# Swapping residues in a nanobody against an ArnR1-like protein

The target is an archaeal ArnR1-like winged helix-turn-helix domain-containing protein: MKAKRTKLEIIRDMLNILQRNRKVKITHLIYKANLSNNSIKPYLDDLLKNGLVEQYAEDDQKLFRITMKGNEFLMEFSKIKVFSESFGL

The starting binder is a nanobody: QVQLQESGGGLVQAGGSLRLSCAASGRTSSTVSMGWFRQAPGKEREFVATILWLFGITYYTDSVKGRFTISRDNAKNTVYLQMNSLKPDDTAVYYCAAARRYSGRGIRPDDVNYWGQGTQVTVSS

Co-folded model of the target and the binder:
Amino acid sequence: MKAKRTKLEIIRDMLNILQRNRKVKITHLIYKANLSNNSIKPYLDDLLKNGLVEQYAEDDQKLFRITMKGNEFLMEFSKIKVFSESFGL
Amino acid sequence: QVQLQESGGGLVQAGGSLRLSCAASGRTSSTVSMGWFRQAPGKEREFVATILWLFGITYYTDSVKGRFTISRDNAKNTVYLQMNSLKPDDTAVYYCAAARRYSGRGIRPDDVNYWGQGTQVTVSS
């Protein structure tokens, strides 16, 4: 049996994808985050509603990007990871 | 490049219902959300509800939750606001709005790219 990612790890992965890529479509986000159409919905809803991610239209394409608040969230996540690793990993 | 036309406003007694419609035309694929704002006399325009292209996700301002329902008919490029259990405080001009980008728990007026002309809703006590 393989371990599944936690909700926070999935959110981190989605935000990292959006931080490192430009003009990200929903299909690209699903693929890169190793999710499905149904499984991505609650995470993306949470990210949009909390202002960590923005949807925008450009050249008739519907795209996603990370917001400043999303970048701040990733920075706090990284601090927790470094702290946790110093404790025994 | 997107035109919005509201209809369905009018006078209704408190506790009654109305259904607003907003028909969109032009380059509607250039938007990610459509929704409704309202403006009472002497007040600023405030967010009411929005529906996103993405999965049909909806958001409502707290004062209308459970009473108002936003929905979309993609074939007609039309968004509806079903308003139930209307209160005198719901009296306002209701504006259809469409945006090219979306983030947060609604649409700020400054983020709206296209406005309708507005439709009056009056709720008598």
């Amino acid at each position: 049996m393989k371990a599944k990612r936690t909700k926070l790890e999935i959110i981190r992965d989605m935000l990292n994808i959006l931080q490192r890529n430009r003009k990200v479509k929903i299909t690209h986000l699903i693929y890169k985050a190793n999710l499905s159409n149904n499984s991505i919905k609650p995470y993306l809803d949470d990210l949009l509603k909390n202002g960590l991610v923005e949807q925008y239209a450009e050249d008739d394409q519907k795209l996603f990007r990370i917001t400043m608040k999303g970048n701040e969230f990733l920075m706090e996540f990284s601090k927790i990871k470094v702290f946790s690793e110093s404790f025994g990993l | 490049q997107v035109q919005l036309q509201e209809s369905g406003g009018g006078l209704v007694q408190a506790g009654g219902s109305l259904r607003l419609s907003c028909a969109a035309s032009g380059r509607t694929s250039s938007t990610v959300s459509m929704g409704w704002f309202r403006q009472a006399p002497g007040k600023e325009r405030e967010f009411v509800a929005t529906i996103l292209w993405l999965f049909g996700i909806t958001y409502y301002t707290d004062s209308v939750k459970g009473r108002f329902t936003i929905s979309r008919d993609n074939a007609k490029n039309t968004v509806y606001l079903q308003m139930n259990s209307l209160k005198p405080d719901d009296t306002a001009v209701y504006y259809c709005a469409a945006a090219r980008r979306y983030s947060g728990r609604g649409i700020r007026p400054d983020d709206v790219n296209y406005w309708g002309q507005g439709t009056q809703v009056t709720v008598s006590s």

Residues are numbered sequentially along each chain, not by an antibody scheme. The target's site joins a helical face, where Ile26, Leu44 and Leu48 lie among Lys41, Asp45 and Lys49, to a pair of strands running from Val53 to Arg65. The binder's CDR2 mainly covers the helical face, CDR3 pairs with the strand backbone, and CDR1 reaches the turn at target Asp60.

All structures and changes in binding here are computed predictions, with nothing measured in a laboratory. Each design alters the working design, the best binder so far, and every swapped residue is the binder's.

Design 1. The swaps are threonine in place of Ile57 in CDR2 and, in CDR3, arginine in place of Tyr102 and asparagine in place of Gly104. Ile57 rests against target Asp45, while Tyr102 and Gly104 make backbone hydrogen bonds to target Gln55 and Leu48, respectively. Predicted affinity falls sharply. No reliable pose emerges, so contacts cannot show which swap is responsible.

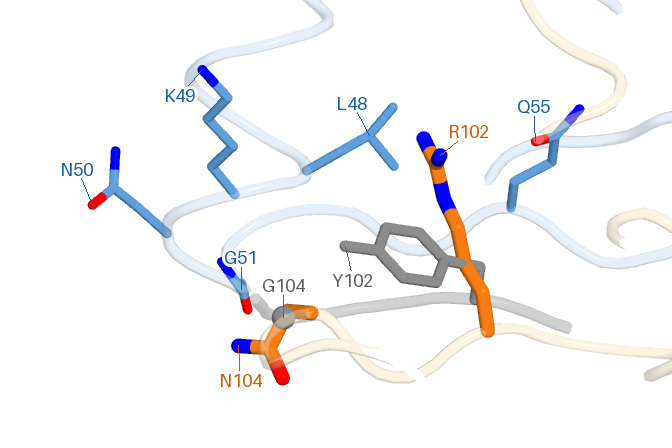
Arginine in place of Tyr102 and asparagine in place of Gly104, with old side chains gray, new ones orange, and target residues including Leu48 and Gln55 blue. Dashes in these pictures mark polar contacts in a single prediction; only those that persist from model to model count as bonds in the text.

Design 2. Histidine goes in place of Leu52, a CDR2 residue that grazes target Leu48 and Gln55, and asparagine in place of both backbone-bonded residues, Tyr102 and Gly104. The combination is computed to be strongly unfavorable, and its placement is uncertain. Asn104 is shared with design 1, which suggests that this close backbone approach needs glycine, though both designs also lose Tyr102.

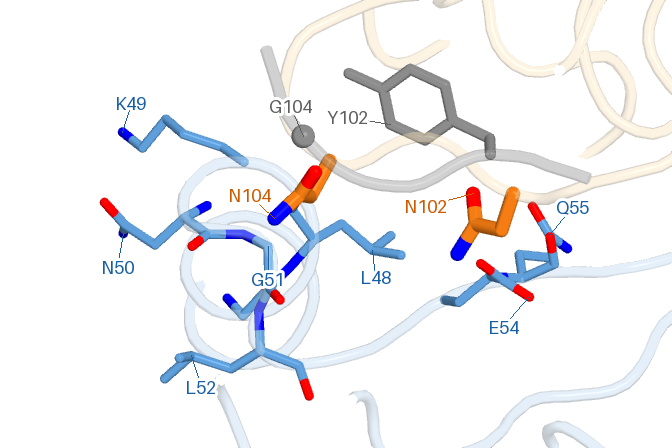
Asparagine in place of Tyr102 and Gly104, overlaid on the earlier pose near target Leu48, Lys49 and Gln55.

Design 3. This design has serine in place of both Ile57 and Arg101, and tryptophan in place of Tyr102. Ile57 touches target Asp45, and Tyr102 bonds to target Gln55. Arg101 lies against target Tyr56 and forms a salt bridge with Glu54, but sits near the target's like-charged Arg65. Predicted affinity rises, and this becomes the working design. Ser57 hydrogen-bonds to target Asp45 and Ser101 to Glu54, while Trp102 keeps the backbone bond and lies against target Leu48 and Lys49. A polar partner for the acid, less repulsion and a broader ring may together outweigh the loss of CDR2 contacts from Leu54 to target Ile26 and from Phe55 to target Ile40.

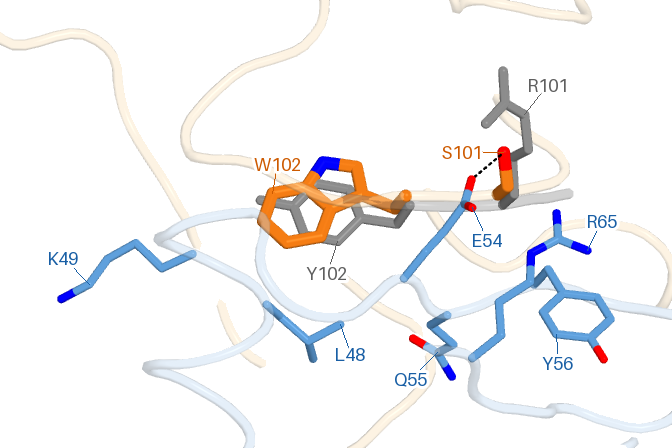
Serine in place of Arg101 and tryptophan in place of Tyr102, with target Leu48, Lys49, Glu54 and Arg65.

Design 4. Tyrosine goes in place of Thr31, Phe55 and Arg105, and glutamine in place of Trp53. In CDR2, Trp53 leans on target Lys62 and Phe55 on Lys41. Thr31 in CDR1 only brushes target Ala57 and Lys62, as Arg105 in CDR3 does Lys49 and Asn50. The predicted effect is positive, and all four swaps enter the working design. Tyr55 spans target Lys41, Leu44 and Asp45, and Tyr105 meets target Gly51 and hydrogen-bonds to Lys69. Tyr31 stays peripheral, Gln53 has no lasting contact, and some contacts elsewhere lapse. Tyr55 and Tyr105 are plausible contributors, since tyrosine suits mixed polar and nonpolar surfaces, but neither is tested alone.

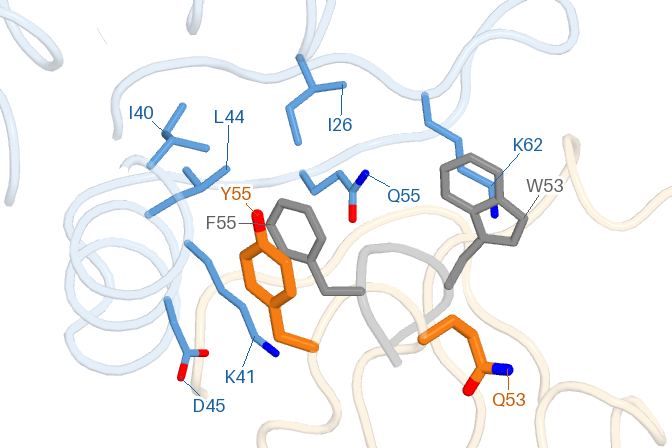
Tyrosine in place of Phe55 and glutamine in place of Trp53, with target Lys41, Leu44, Asp45 and Lys62.

Design 5. The only swap is methionine in place of Arg100, a CDR3 residue whose backbone pairs with target Ala57. Predicted affinity decreases. The backbone bond survives, but binder Tyr55 loses touch with target Leu44 and Asp45, even as binder Ser29 and Tyr59 regain contacts. Arginine's charge may suit the acidic turn around target Asp60, although no direct contact shows this.

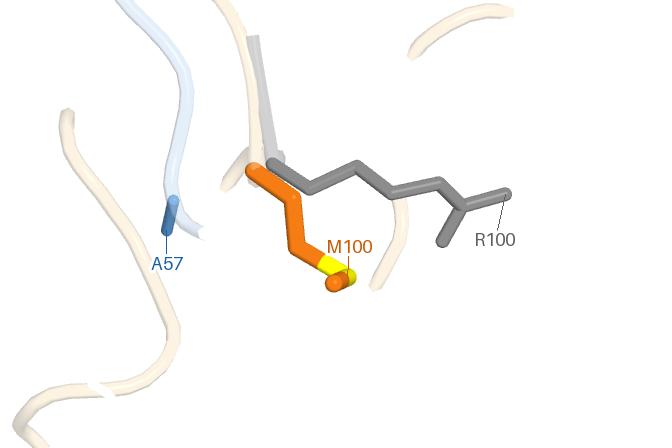
Methionine in place of Arg100, beside target Ala57.

Design 6. The binder takes arginine in place of Thr28, aspartate in place of Tyr55 and alanine in place of Ser57. Thr28 in CDR1 has a backbone hydrogen bond to target Lys62, while Tyr55 and Ser57 both engage target Asp45. The predicted effect is strongly negative, with no dependable pose. One likely cost is trading a ring for a negative charge beside that acid while also removing the serine hydroxyl.

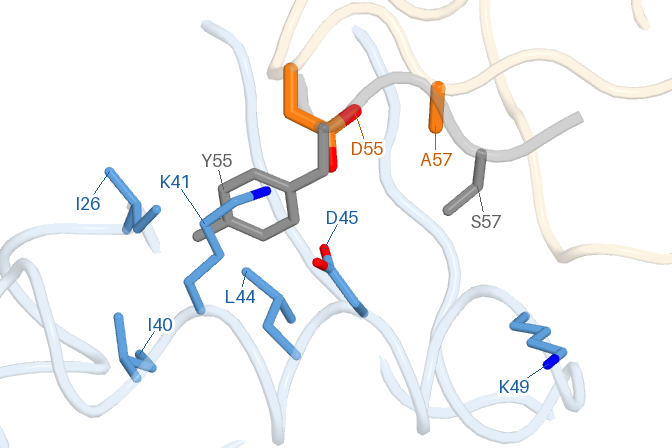
Aspartate in place of Tyr55 and alanine in place of Ser57, with target Lys41, Leu44 and Asp45.

Design 7. Lysine goes in place of Ser103, which touches target Glu54 and makes a backbone hydrogen bond to Gly51. This CDR3 swap is computed to be unfavorable. Lys103 keeps those contacts and reaches target Thr67, yet forms no salt bridge. Binder Tyr55 loses target Leu44 and Asp45, and binder Tyr105 loses Gly51, so the longer side chain may disturb how the loops sit.

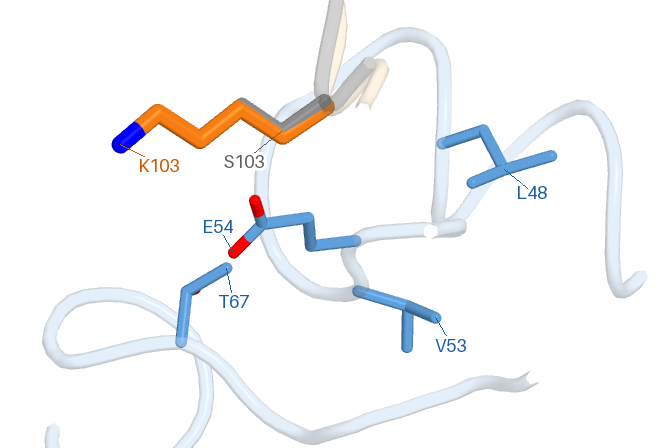
Lysine in place of Ser103, with target Glu54 and Thr67.

Design 8. The swaps are phenylalanine in place of Val32, alanine in place of Leu54, lysine in place of Trp102 and asparagine in place of Tyr105. Val32 nestles against the target's strands, Leu54 against target Ile26 and Phe64, Trp102 against Leu48 and Lys49, and Tyr105 against Gly51. Predicted affinity falls steeply, and the binder cannot be placed with confidence. The design probably strips away nonpolar packing while crowding the strands with a new ring.

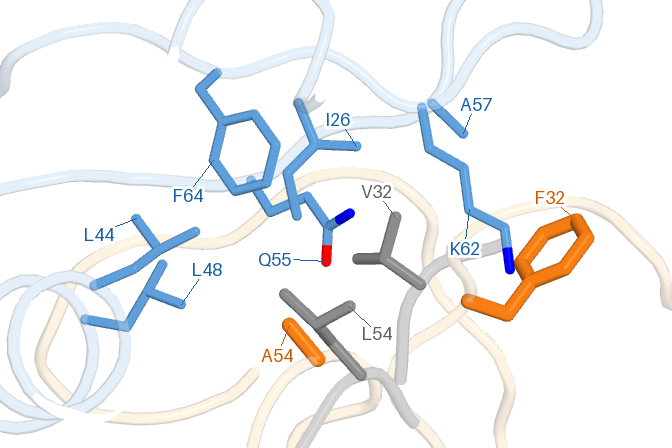
Alanine in place of Leu54 and phenylalanine in place of Val32, overlaid on the earlier pose near target Ile26, Ala57 and Phe64.

Design 9. This design carries lysine in place of Ser30, arginine in place of Tyr55 and threonine in place of Ser103. Ser30 in CDR1 skims target Ala57 and Asp60, Tyr55 covers the helical face, and Ser103 meets target Gly51 and Glu54. The set is computed to be highly unfavorable. Without a trustworthy pose the cause is open, but arginine may be a poor match for target Lys41 and Leu44.

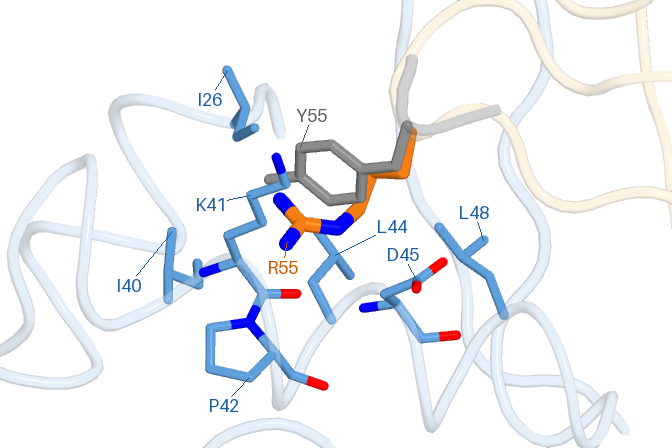
Arginine in place of Tyr55, overlaid on the earlier pose near target Lys41, Leu44 and Asp45.

Design 10. Serine goes in place of Thr28, glutamate in place of Leu52, phenylalanine in place of Tyr55 and lysine in place of Ser57. Thr28 bonds to target Lys62, Leu52 lies at the edge of target Leu48 and Gln55, and the other two meet Asp45. Predicted affinity decreases greatly, and no clear pose results. Phe55 is accommodated in the starting binder, so suspicion falls more on the new charges in CDR2.

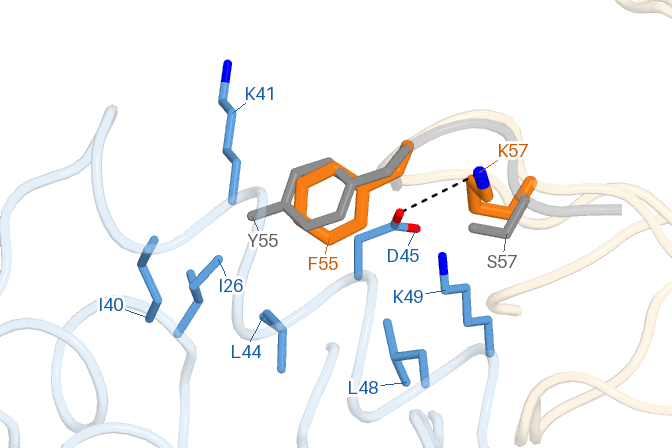
Phenylalanine in place of Tyr55 and lysine in place of Ser57, with target Lys41, Asp45 and Lys49.

Design 11. The swaps are alanine in place of Ser29, asparagine in place of Leu52, valine in place of Tyr55 and threonine in place of Arg100. Ser29 hydrogen-bonds to target Asp60, Leu52 makes only glancing contact, Tyr55 lies along the helix, and Arg100 pairs with target Ala57. The predicted effect is large and negative. Ala29 loses its hydrogen bond, Asn52 gains one to target Gln55, Val55 trades target Lys41 for Leu48, and Thr100 keeps the backbone pairing. The missing hydroxyl, ring or charge could each matter more than the new bond.

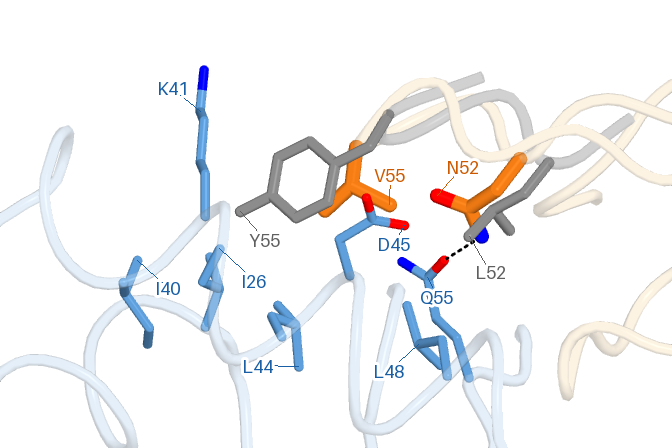
Valine in place of Tyr55 and asparagine in place of Leu52, with target Lys41, Leu48 and Gln55.

Design 12. Glycine goes in place of Ser103, the CDR3 residue that bonds to target Gly51 and touches Glu54. Predicted affinity increases, making this the working design. Gly103 has only faint contact with the target. Binder Ser101 loses its hydrogen bond to target Glu54, and binder Tyr105 leaves Gly51 and Lys69 to bond with that glutamate instead. The contacts do not readily explain the gain, though glycine's flexibility may let the loop settle with less strain.

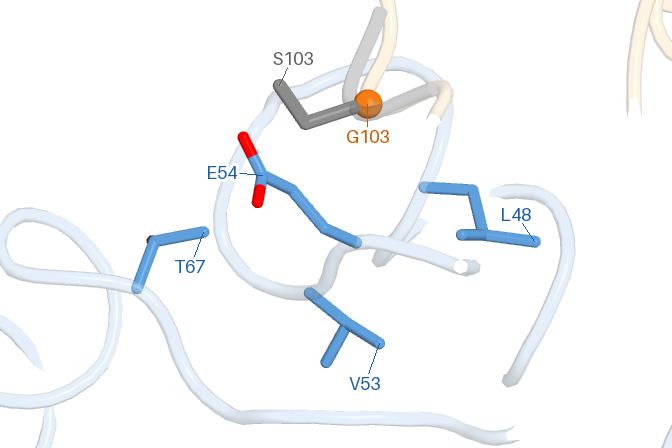
Glycine in place of Ser103, with target Leu48, Val53 and Glu54.

Design 13. The binder takes threonine in place of Ser30, which lightly touches target Ala57 and Asp60. Predicted affinity is essentially unchanged, and the working design keeps serine. Thr30 is just as peripheral, so its extra methyl group seems to find nothing useful to rest on.

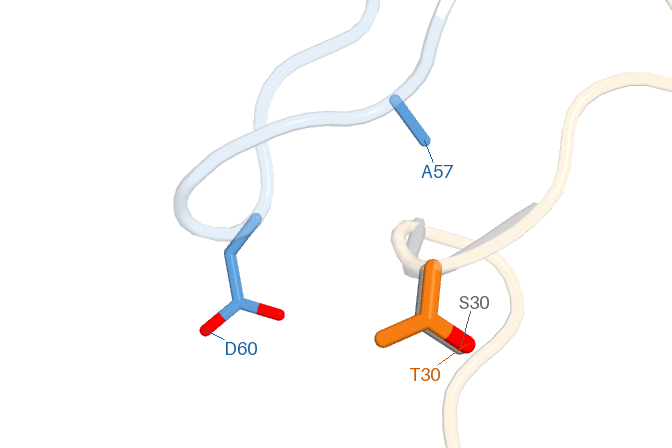
Threonine in place of Ser30, with target Ala57 and Asp60.

Design 14. This design has tyrosine in place of Ser30, valine in place of Arg100 and methionine in place of Gly103. Arg100 pairs with target Ala57, while the other two scarcely meet the target. The combination is computed to be strongly unfavorable. Tyr30 stays marginal, Val100 keeps the backbone bond, and Met103 bonds to target Gly51 and touches Glu54 and Thr67, much as lysine does. Despite the added contacts, designs 5 and 7 suggest that losing Arg100 and enlarging residue 103 both carry a cost.

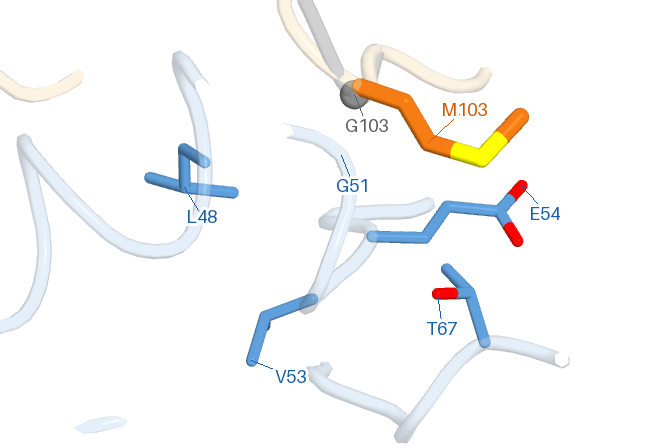
Methionine in place of Gly103, with target Gly51, Glu54 and Thr67.

Design 15. Threonine goes in place of Ser101, which rests on target Tyr56. The predicted effect is neutral, and the swap is not kept. Thr101 only grazes the target's strands, which suggests that close packing by this side chain contributes little.

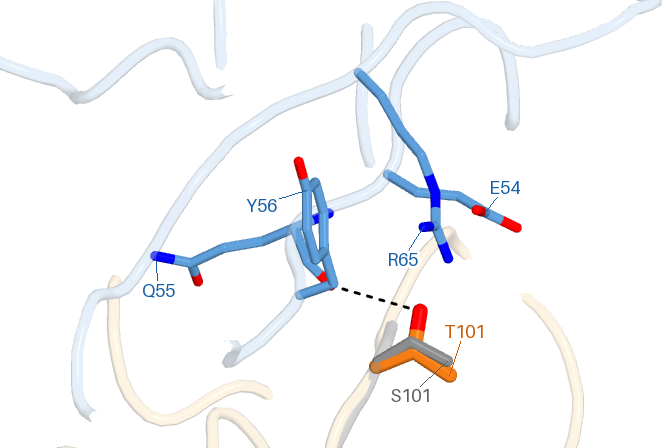
Threonine in place of Ser101, with target Glu54, Tyr56 and Arg65.

Design 16. The swaps are histidine in place of Ser29, aspartate in place of Tyr31, arginine in place of Tyr55 and tryptophan in place of Ser57. The serines hydrogen-bond to target Asp60 and Asp45, respectively, Tyr31 sits at the rim, and Tyr55 covers the helix. Predicted affinity falls a long way, leaving no credible pose. Bulky replacements for both serines may spoil the fit, and Arg55 recurs from design 9, but the effects cannot be separated.

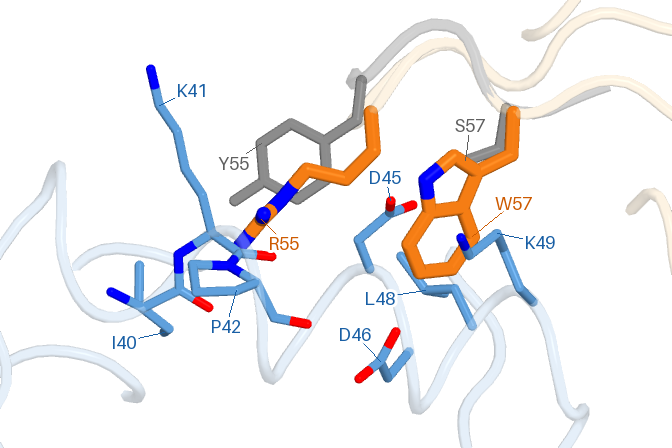
Arginine in place of Tyr55 and tryptophan in place of Ser57, overlaid on the earlier pose near target Lys41, Asp45 and Lys49.

The best overall is design 12: QVQLQESGGGLVQAGGSLRLSCAASGRTSSYVSMGWFRQAPGKEREFVATILQLYGSTYYTDSVKGRFTISRDNAKNTVYLQMNSLKPDDTAVYYCAAARSWGGYGIRPDDVNYWGQGTQVTVSS

It carries Tyr31, Gln53, Tyr55, Ser57, Ser101, Trp102, Gly103 and Tyr105. Its predicted affinity is far above the starting binder's, although confidence in the modelled interface is only moderate.

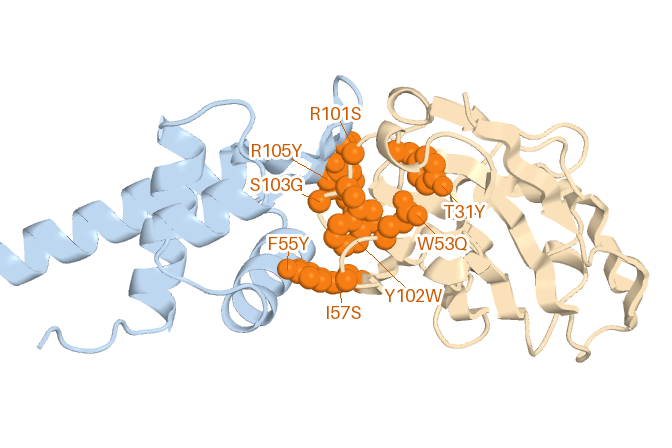
The whole final complex, with the target pale blue, the binder pale orange and the side chains that differ from the start as orange spheres.

On the target's helical face, the predictions favor aromatic and nonpolar side chains: binder Tyr55 across target Lys41, Leu44 and Asp45, Trp102 over Leu48 and Lys49, and Leu54 against Ile26 and the neighboring Phe64. The target's acids are met by hydroxyl groups, with binder Ser57 at Asp45, Tyr105 at Glu54 and Ser29 at Asp60, where binder Arg27 adds a salt bridge. Binder Val32 rests on the strands, and backbone bonds from Arg100, Trp102 and Gly104 hold CDR3 against the target.

Single swaps give the firmest lessons: the predictions favor arginine over methionine at binder position 100, prefer glycine at 103, and accept serine or threonine at 30 and 101. With less certainty, because the swaps come in groups, they argue against a charge at 52 or 55, a large residue at 57, a side chain at 104, and loss of the ring at 102.